# Shaping a minibinder against DNA polymerase III PolC

The target is the PolC-type DNA polymerase III of Oenococcus, or possibly one domain of it.

Target sequence: MNFIAMDFETANNEAWSADSLGLTIVKDNQIVDNWYSLIKPETTFSYWNTAVNGLTADDVIDSPKFPDVWEQIKHLYADYPTVVGHNIRFDNQVLKQTLRYYGLPVPHYVSLDTVSISRKFHPDMVNHKLDTVASELGLDLEHHHNASFDAQAAAEILIYEINHFGEDRIKDFAKLV

Starting binder sequence: SILLDYMRKNSEAYAEERRLWAEVARSPEGGTGRGNRRQRRIRQAFIREAGRLWRQHLRALERAAQ

Here is the predicted structure of the unmutated complex.
Amino acid sequence: MNFIAMDFETANNEAWSADSLGLTIVKDNQIVDNWYSLIKPETTFSYWNTAVNGLTADDVIDSPKFPDVWEQIKHLYADYPTVVGHNIRFDNQVLKQTLRYYGLPVPHYVSLDTVSISRKFHPDMVNHKLDTVASELGLDLEHHHNASFDAQAAAEILIYEINHFGEDRIKDFAKLV
Amino acid sequence: SILLDYMRKNSEAYAEERRLWAEVARSPEGGTGRGNRRQRRIRQAFIREAGRLWRQHLRALERAAQ
Repeated sequence: MNFIAMDFETANNEAWSADSLGLTIVKDNQIVDNWYSLIKPETTFSYWNTAVNGLTADDVIDSPKFPDVWEQIKHLYADYPTVVGHNIRFDNQVLKQTLRYYGLPVPHYVSLDTVSISRKFHPDMVNHKLDTVASELGLDLEHHHNASFDAQAAAEILIYEINHFGEDRIKDFAKLV
Repeated sequence: SILLDYMRKNSEAYAEERRLWAEVARSPEGGTGRGNRRQRRIRQAFIREAGRLWRQHLRALERAAQ
């Protein structure tokens, strides 16, 4: 299965406030690349978002605005048939609303949510948070959640599920966005 | 292309930051005040390098437009 995994962080509660993007590229069920950029959002930073993702306004003062990042990576959303995330509804909205803020075309893609997949295949887990699922599946976690591992962790979770349950069962979770 | 060079170099710098962060986390200093200060310095070094790479990228785009 060929796909990309995406993970956004945001500066505040507005969906268009993206301040970082991580991408993991998967070909034939193998991670082949990881891409990352900080993003300078055109809005304020909340204390709570900074506490979660560790980013301040000063940290992104010399970072690209989203249109410059998008120009470099938008082809991945056309070249790869499926986009994956852990609670991907959040990331789908961040991408959509950030693009709309800049008046840019919103891509269409097949969406897969590793939360929904893990709930179906692993109903006995204590919860389905990213670090819990990755830990329970024996994937290598670096002590705590951090934004840098979320796209790769989502990709590793999906590869695990494909290898154990088969690609056909994974396709039952596909949603067109 | 010039655009791909930025993303490649920035992503490599980030991967190095993540590797160094993880080494501190696994060390005896992990979770301590000293370990936290090392991880903050590692993060700040990446942020400075990412800013430098972006400024370099903008200068390269300007030269290519001449």

Every structure and effect on binding described here is a computational prediction, with no measurement behind it.

## Along the two helices

The first variant puts histidine in place of the binder's Tyr6 and valine in place of Trp54, and is predicted to be very harmful. In the parent sequence, Tyr6 on helix 1 rests on target Pro64, while Trp54 on helix 2 covers target Asp62, Ser63, Pro64 and Asp68. The variant has no reliable placement, perhaps because smaller side chains leave this patch bare.

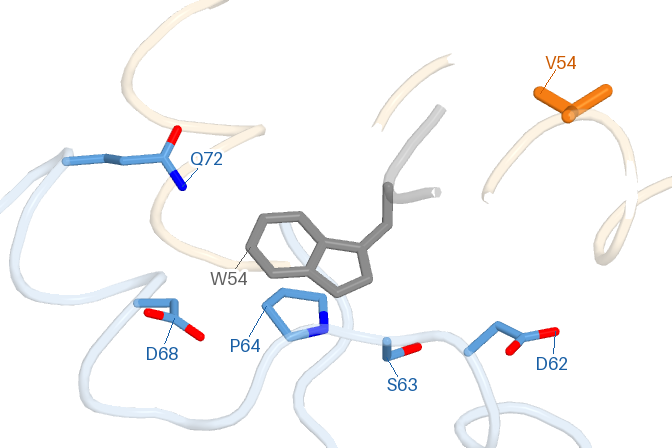
Valine (orange) in place of Trp54 (gray), overlaid on the parent pose, with target Asp62, Ser63, Pro64 and Asp68 in blue. Throughout, dashed lines are the polar contacts of just the one model drawn; a bond that most other predictions lack is treated as absent in the text.

Leucine in place of Arg18, with valine in place of Ala22, is predicted to be strongly deleterious. Arg18 hydrogen-bonds to target Ser148, which leucine's side chain cannot do, while Ala22 has no lasting contact. Docking becomes uncertain, and either helix 1 substitution could be responsible.

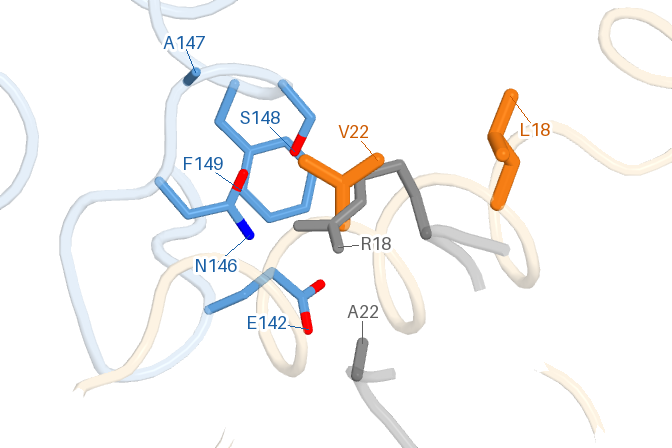
Leucine and valine in place of Arg18 and Ala22, overlaid on the parent pose near target Glu142, Ser148 and Phe149.

Isoleucine in place of Leu4 is predicted to be very harmful. Leu4 lies against target Trp35, and its isomer leaves the binder without a convincing position. Isoleucine branches closer to the backbone, which may suit both the helix and this contact less well.

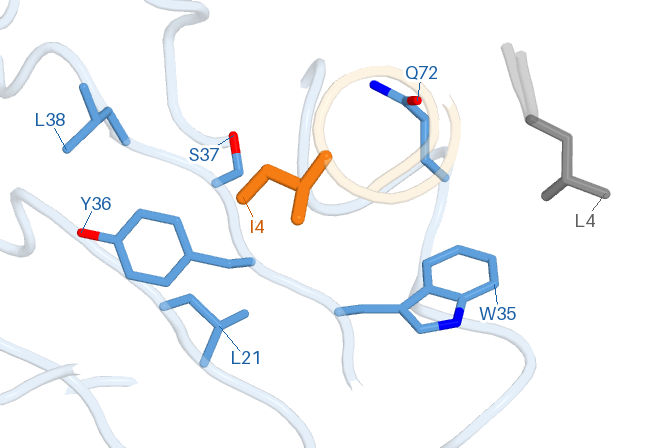
Isoleucine in place of Leu4, overlaid on the parent pose near target Trp35.

With arginine in place of Gln44, the effect is predicted to be neutral. The glutamine, on helix 2, only grazes target Asp59, and the arginine finds no steady partner, although neighboring binder Arg43 gains a hydrogen bond to the backbone of target Asn53. The substitution is not kept.

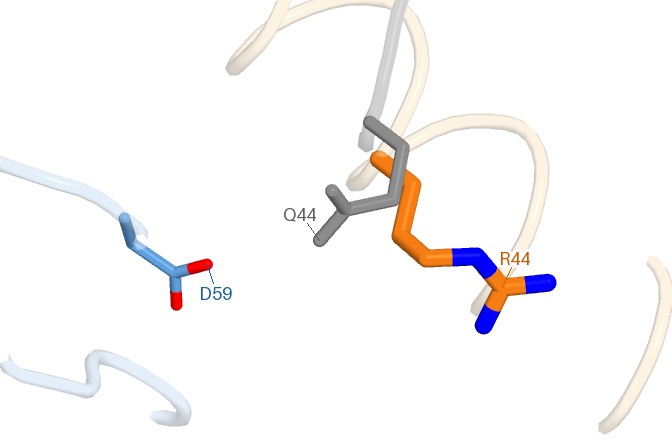
Arginine in place of Gln44, with target Asp59.

Phenylalanine in place of Trp54 is predicted to be highly deleterious. Packing across target Asp62, Ser63, Pro64 and Asp68 gives way to an ill-defined complex. An aromatic ring alone seems insufficient, so the patch may need tryptophan's broader face.

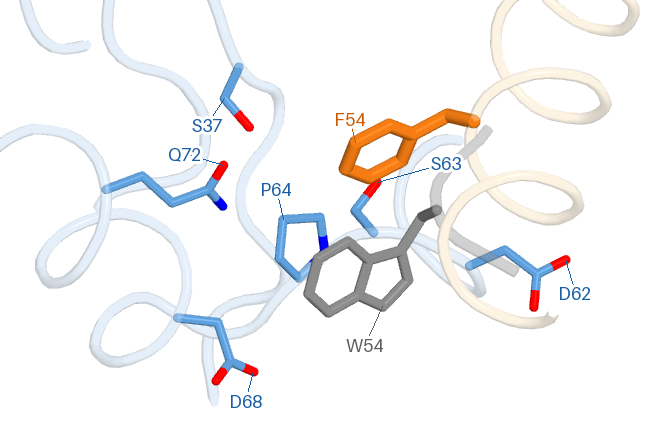
Phenylalanine in place of Trp54, overlaid on the parent pose near target Asp62, Ser63, Pro64 and Asp68.

Leucine in place of Ser11 is predicted to do great harm. This helix 1 serine sits against target Trp35 and hydrogen-bonds to the backbone of target Tyr36, both in a strand. Leucine lacks the hydroxyl and may crowd the strand, which could explain why no dependable pose emerges.

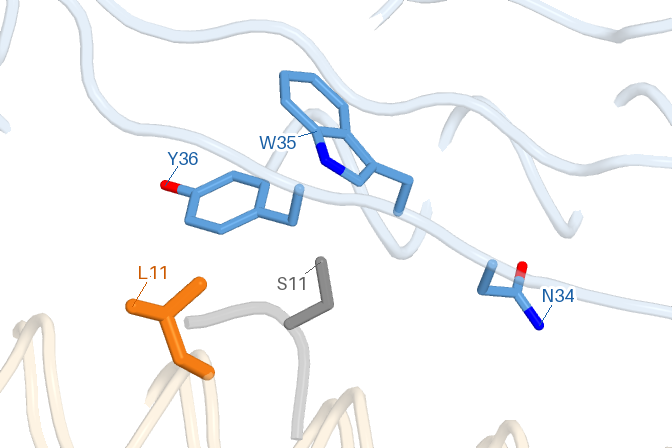
Leucine in place of Ser11, with target Asn34, Trp35 and Tyr36.

## Facing the target's Leu55 and Asn146 loops

Histidine in place of Arg43 is predicted to be helpful. The arginine brushes target Asn53 and Gly54, and the histidine just as lightly meets target Leu55 and Asn146, so local contacts do not explain the gain. The whole binder shifts, however. Its Tyr14 gains packing on target Asn34 and Trp35, and its Tyr6 moves from target Pro64 to Gln72. Binder Leu3 and Met7 let go of target Gln72 and Trp35, respectively. This variant becomes the parent sequence.

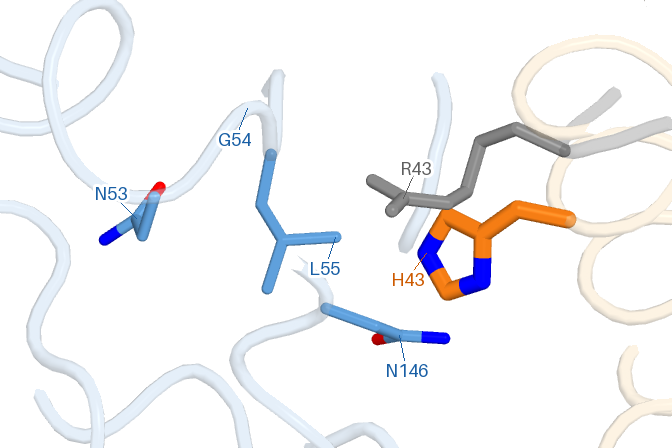
Histidine in place of Arg43, with target Asn53, Gly54, Leu55 and Asn146.

Combining asparagine in place of Trp21 with phenylalanine in place of Ile47 is predicted to be harmful. Trp21 on helix 1 lies across target His143, Asn146 and Phe149, whereas asparagine scarcely reaches the first two. On helix 2, phenylalanine keeps isoleucine's contacts with target Leu38 and Asp59 and adds Leu55. The lost tryptophan surface is a plausible cause, though neither substitution is tested alone.

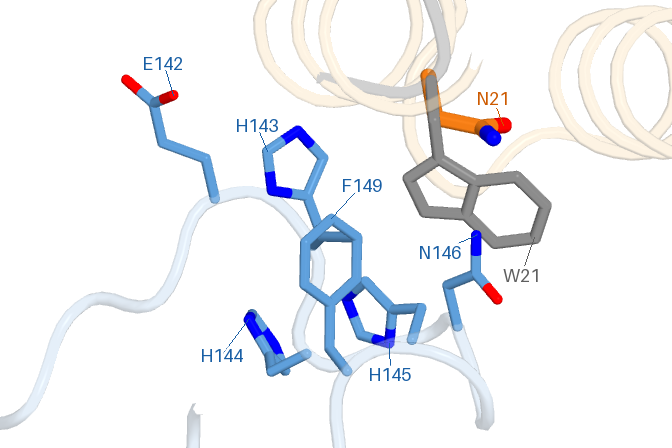
Asparagine in place of Trp21, with target His143, Asn146 and Phe149.

## The target's Tyr36 strand and its surroundings

Serine in place of Asn10 is predicted to be strongly deleterious. From helix 1, Asn10 hydrogen-bonds to the backbone of target Tyr36. Serine is also polar but may be too short to reach, and the binder's position becomes unclear.

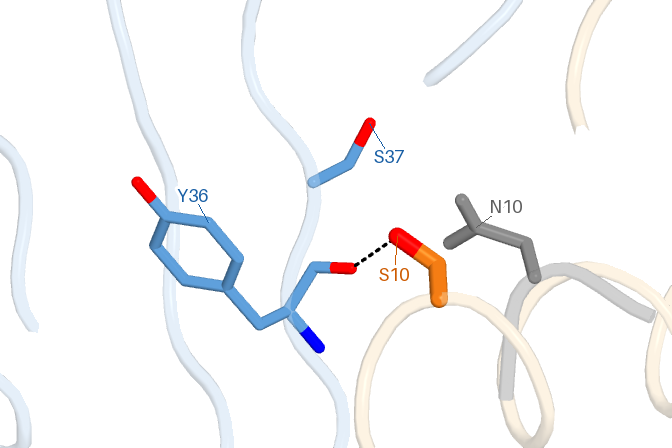
Serine in place of Asn10, with target Tyr36 and Ser37.

A variant with tyrosine in place of Asn10 and leucine in place of Ile47 is predicted to be very harmful. It removes the amide that bonds to target Tyr36 and reshapes the side chain lying on target Leu38 and Asp59. No trustworthy pose results. That fits a need for asparagine's particular geometry, although leucine may contribute.

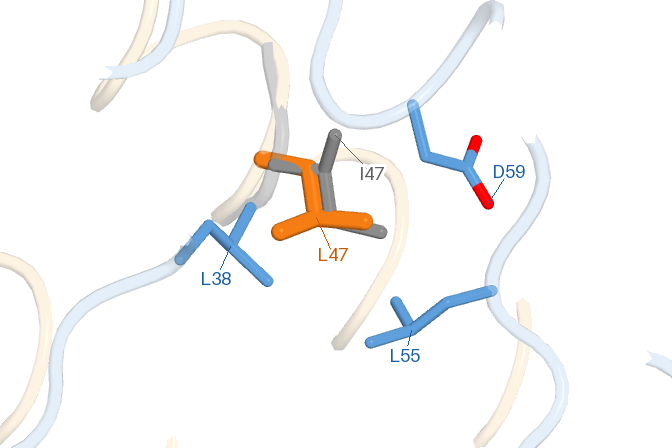
Leucine in place of Ile47, overlaid on the parent pose near target Leu38, Leu55 and Asp59.

Lysine in place of Glu17 is predicted to be highly deleterious. The glutamate only skims target Asn146 and Ser148, so its contacts hardly account for the loss of reliable docking. Reversing the charge might instead disturb helix 1, which carries several arginines nearby.

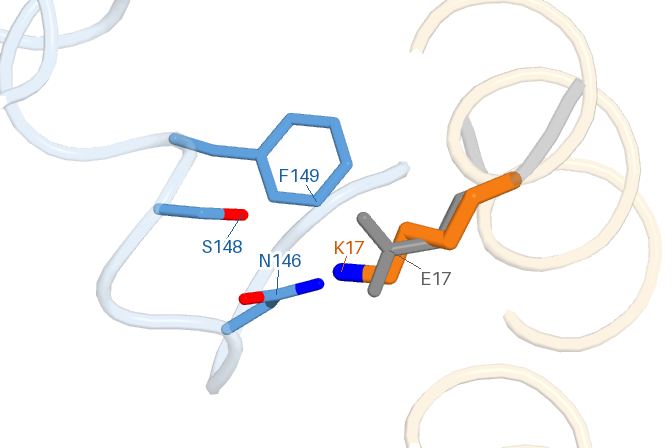
Lysine in place of Glu17, overlaid on the parent pose near target Asn146, Ser148 and Phe149.

## The target's acidic loops and Phe149

Putting lysine in place of Gly51 is predicted to be very harmful. The glycine, on helix 2, makes only slight contact with target Asp62. Lysine lies along target Asp59 and Asp62 and hydrogen-bonds to the backbone of target Asp58. These additions do not explain the result, and they show that more contacts need not mean a better design.

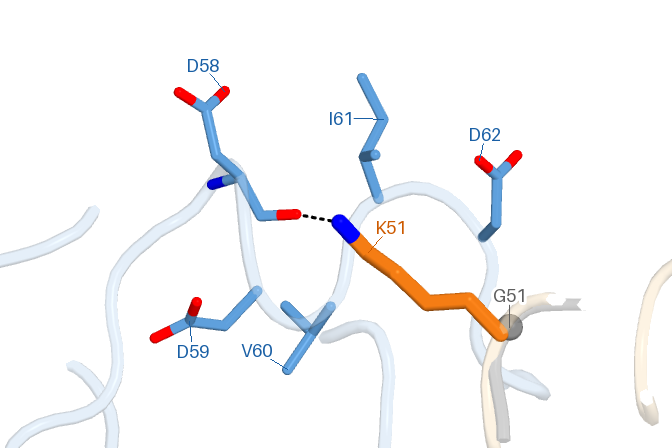
Lysine in place of Gly51, with target Asp58, Asp59 and Asp62.

Together, lysine in place of Arg18 and isoleucine in place of Phe46 are predicted to be strongly deleterious. In the current parent sequence, Arg18 rests on target Asn34 and Phe149 and hydrogen-bonds to target Gln152, while Phe46 meets target Tyr36. The variant cannot be placed with confidence. It preserves charge and hydrophobicity but loses two flat groups, either of which may matter.

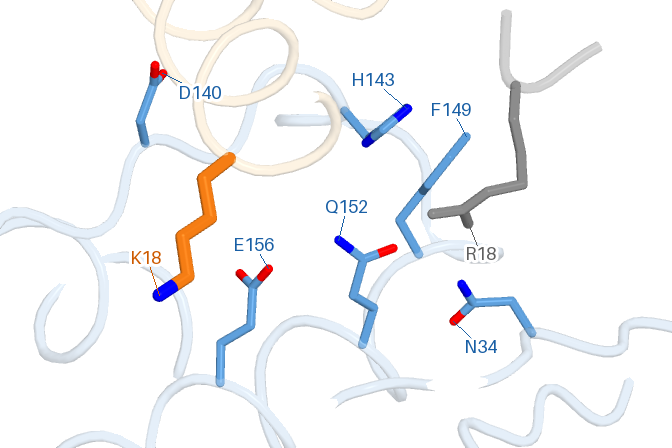
Lysine in place of Arg18, overlaid on the parent pose near target Asn34, Phe149 and Gln152.

Tyrosine in place of both Ile47 and Trp54 is predicted to be very harmful. Tyr47 adds target Leu55 to its position's contacts, and binder Glu17 and His43 gain hydrogen bonds to target Asn146. Tyr54 stays on target Ser63 and Pro64 and hydrogen-bonds to Asp68, but loses Asp62. The earlier phenylalanine result points toward the missing tryptophan, without clearing Tyr47.

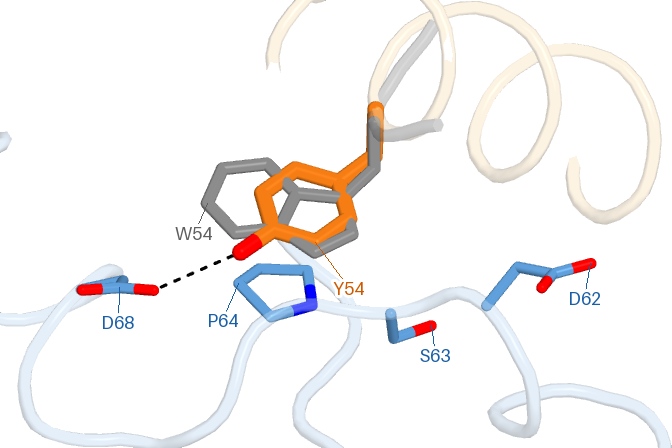
Tyrosine in place of Trp54, with target Asp62, Ser63, Pro64 and Asp68.

Arginine in place of Ala25, paired with alanine in place of Arg55, is predicted to be highly deleterious. Arg25 keeps alanine's contact with target Glu142, adding a salt bridge to target Asp140 and a hydrogen bond to the backbone of target Leu141. However, Ala55 gives up the packing and salt bridge with target Asp62, and binder Arg26 loses both with target Glu142. The losses appear to outweigh the gains.

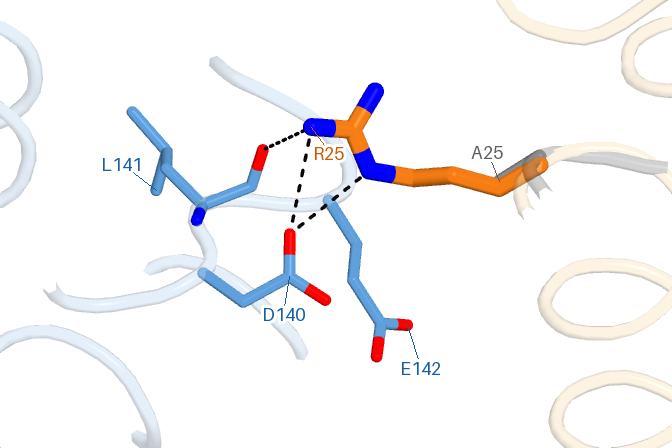
Arginine in place of Ala25, with target Asp140, Leu141 and Glu142.

Tyrosine in place of Glu17, with arginine in place of Gln44, is predicted to be beneficial. Where glutamate hardly engaged, Tyr17 hydrogen-bonds to target Asn146 and Ser148 and sets its ring against target Phe149. Arg44 turns a glancing contact with target Asp59 into a salt bridge. Arginine alone was neutral, which hints that tyrosine matters more, but that variant had a different parent sequence and lacked this bridge. Both substitutions are kept.

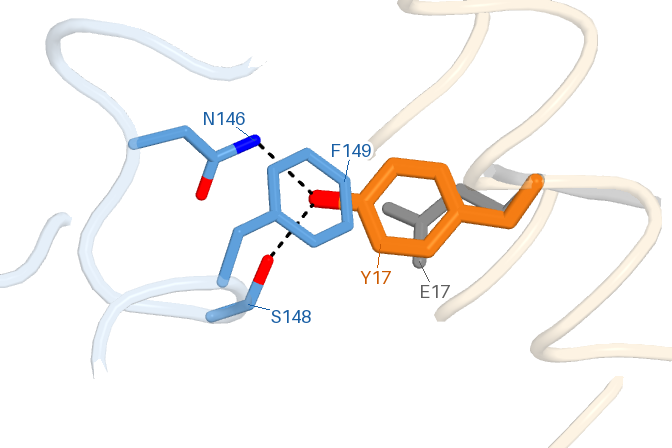
Tyrosine in place of Glu17, with target Asn146, Ser148 and Phe149.

## The whole interface

The best design carries Tyr17, His43 and Arg44, and is predicted to be far better than the start, with a confidently modelled interface.

Final binder sequence: SILLDYMRKNSEAYAEYRRLWAEVARSPEGGTGRGNRRQRRIHRAFIREAGRLWRQHLRALERAAQ

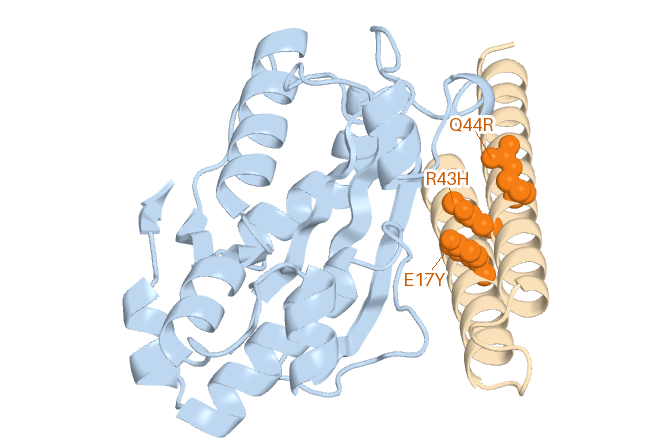
The final complex, with the target pale blue, the binder pale orange and the substituted side chains as orange spheres.

On helix 1, the predictions favor large aromatics at Tyr14, Tyr17 and Trp21, each combining packing on target Phe149 with hydrogen bonding to the same loop. Binder Arg18 joins this cluster and bonds to target Gln152. Near the target's Trp35 and Tyr36, they favor the compact polar Asn10 and, at least in the starting pose, Ser11 and Leu4.

On helix 2, they favor a full tryptophan at position 54, histidine over arginine at 43, and hydrophobic Phe46 and Ile47 against target Tyr36 and Leu38, though those two are never varied alone. Binder Arg26, Arg44 and Arg55 pair with target Glu142, Asp59 and Asp62, respectively.

The predictions argue against shrinking the interface tryptophans, placing bulky side chains at binder positions 11 and 51, and assuming that a conservative substitution is safe. Positive charge seems to suit specific acidic partners, but lysine at binder position 17 or 51 is strongly disfavored.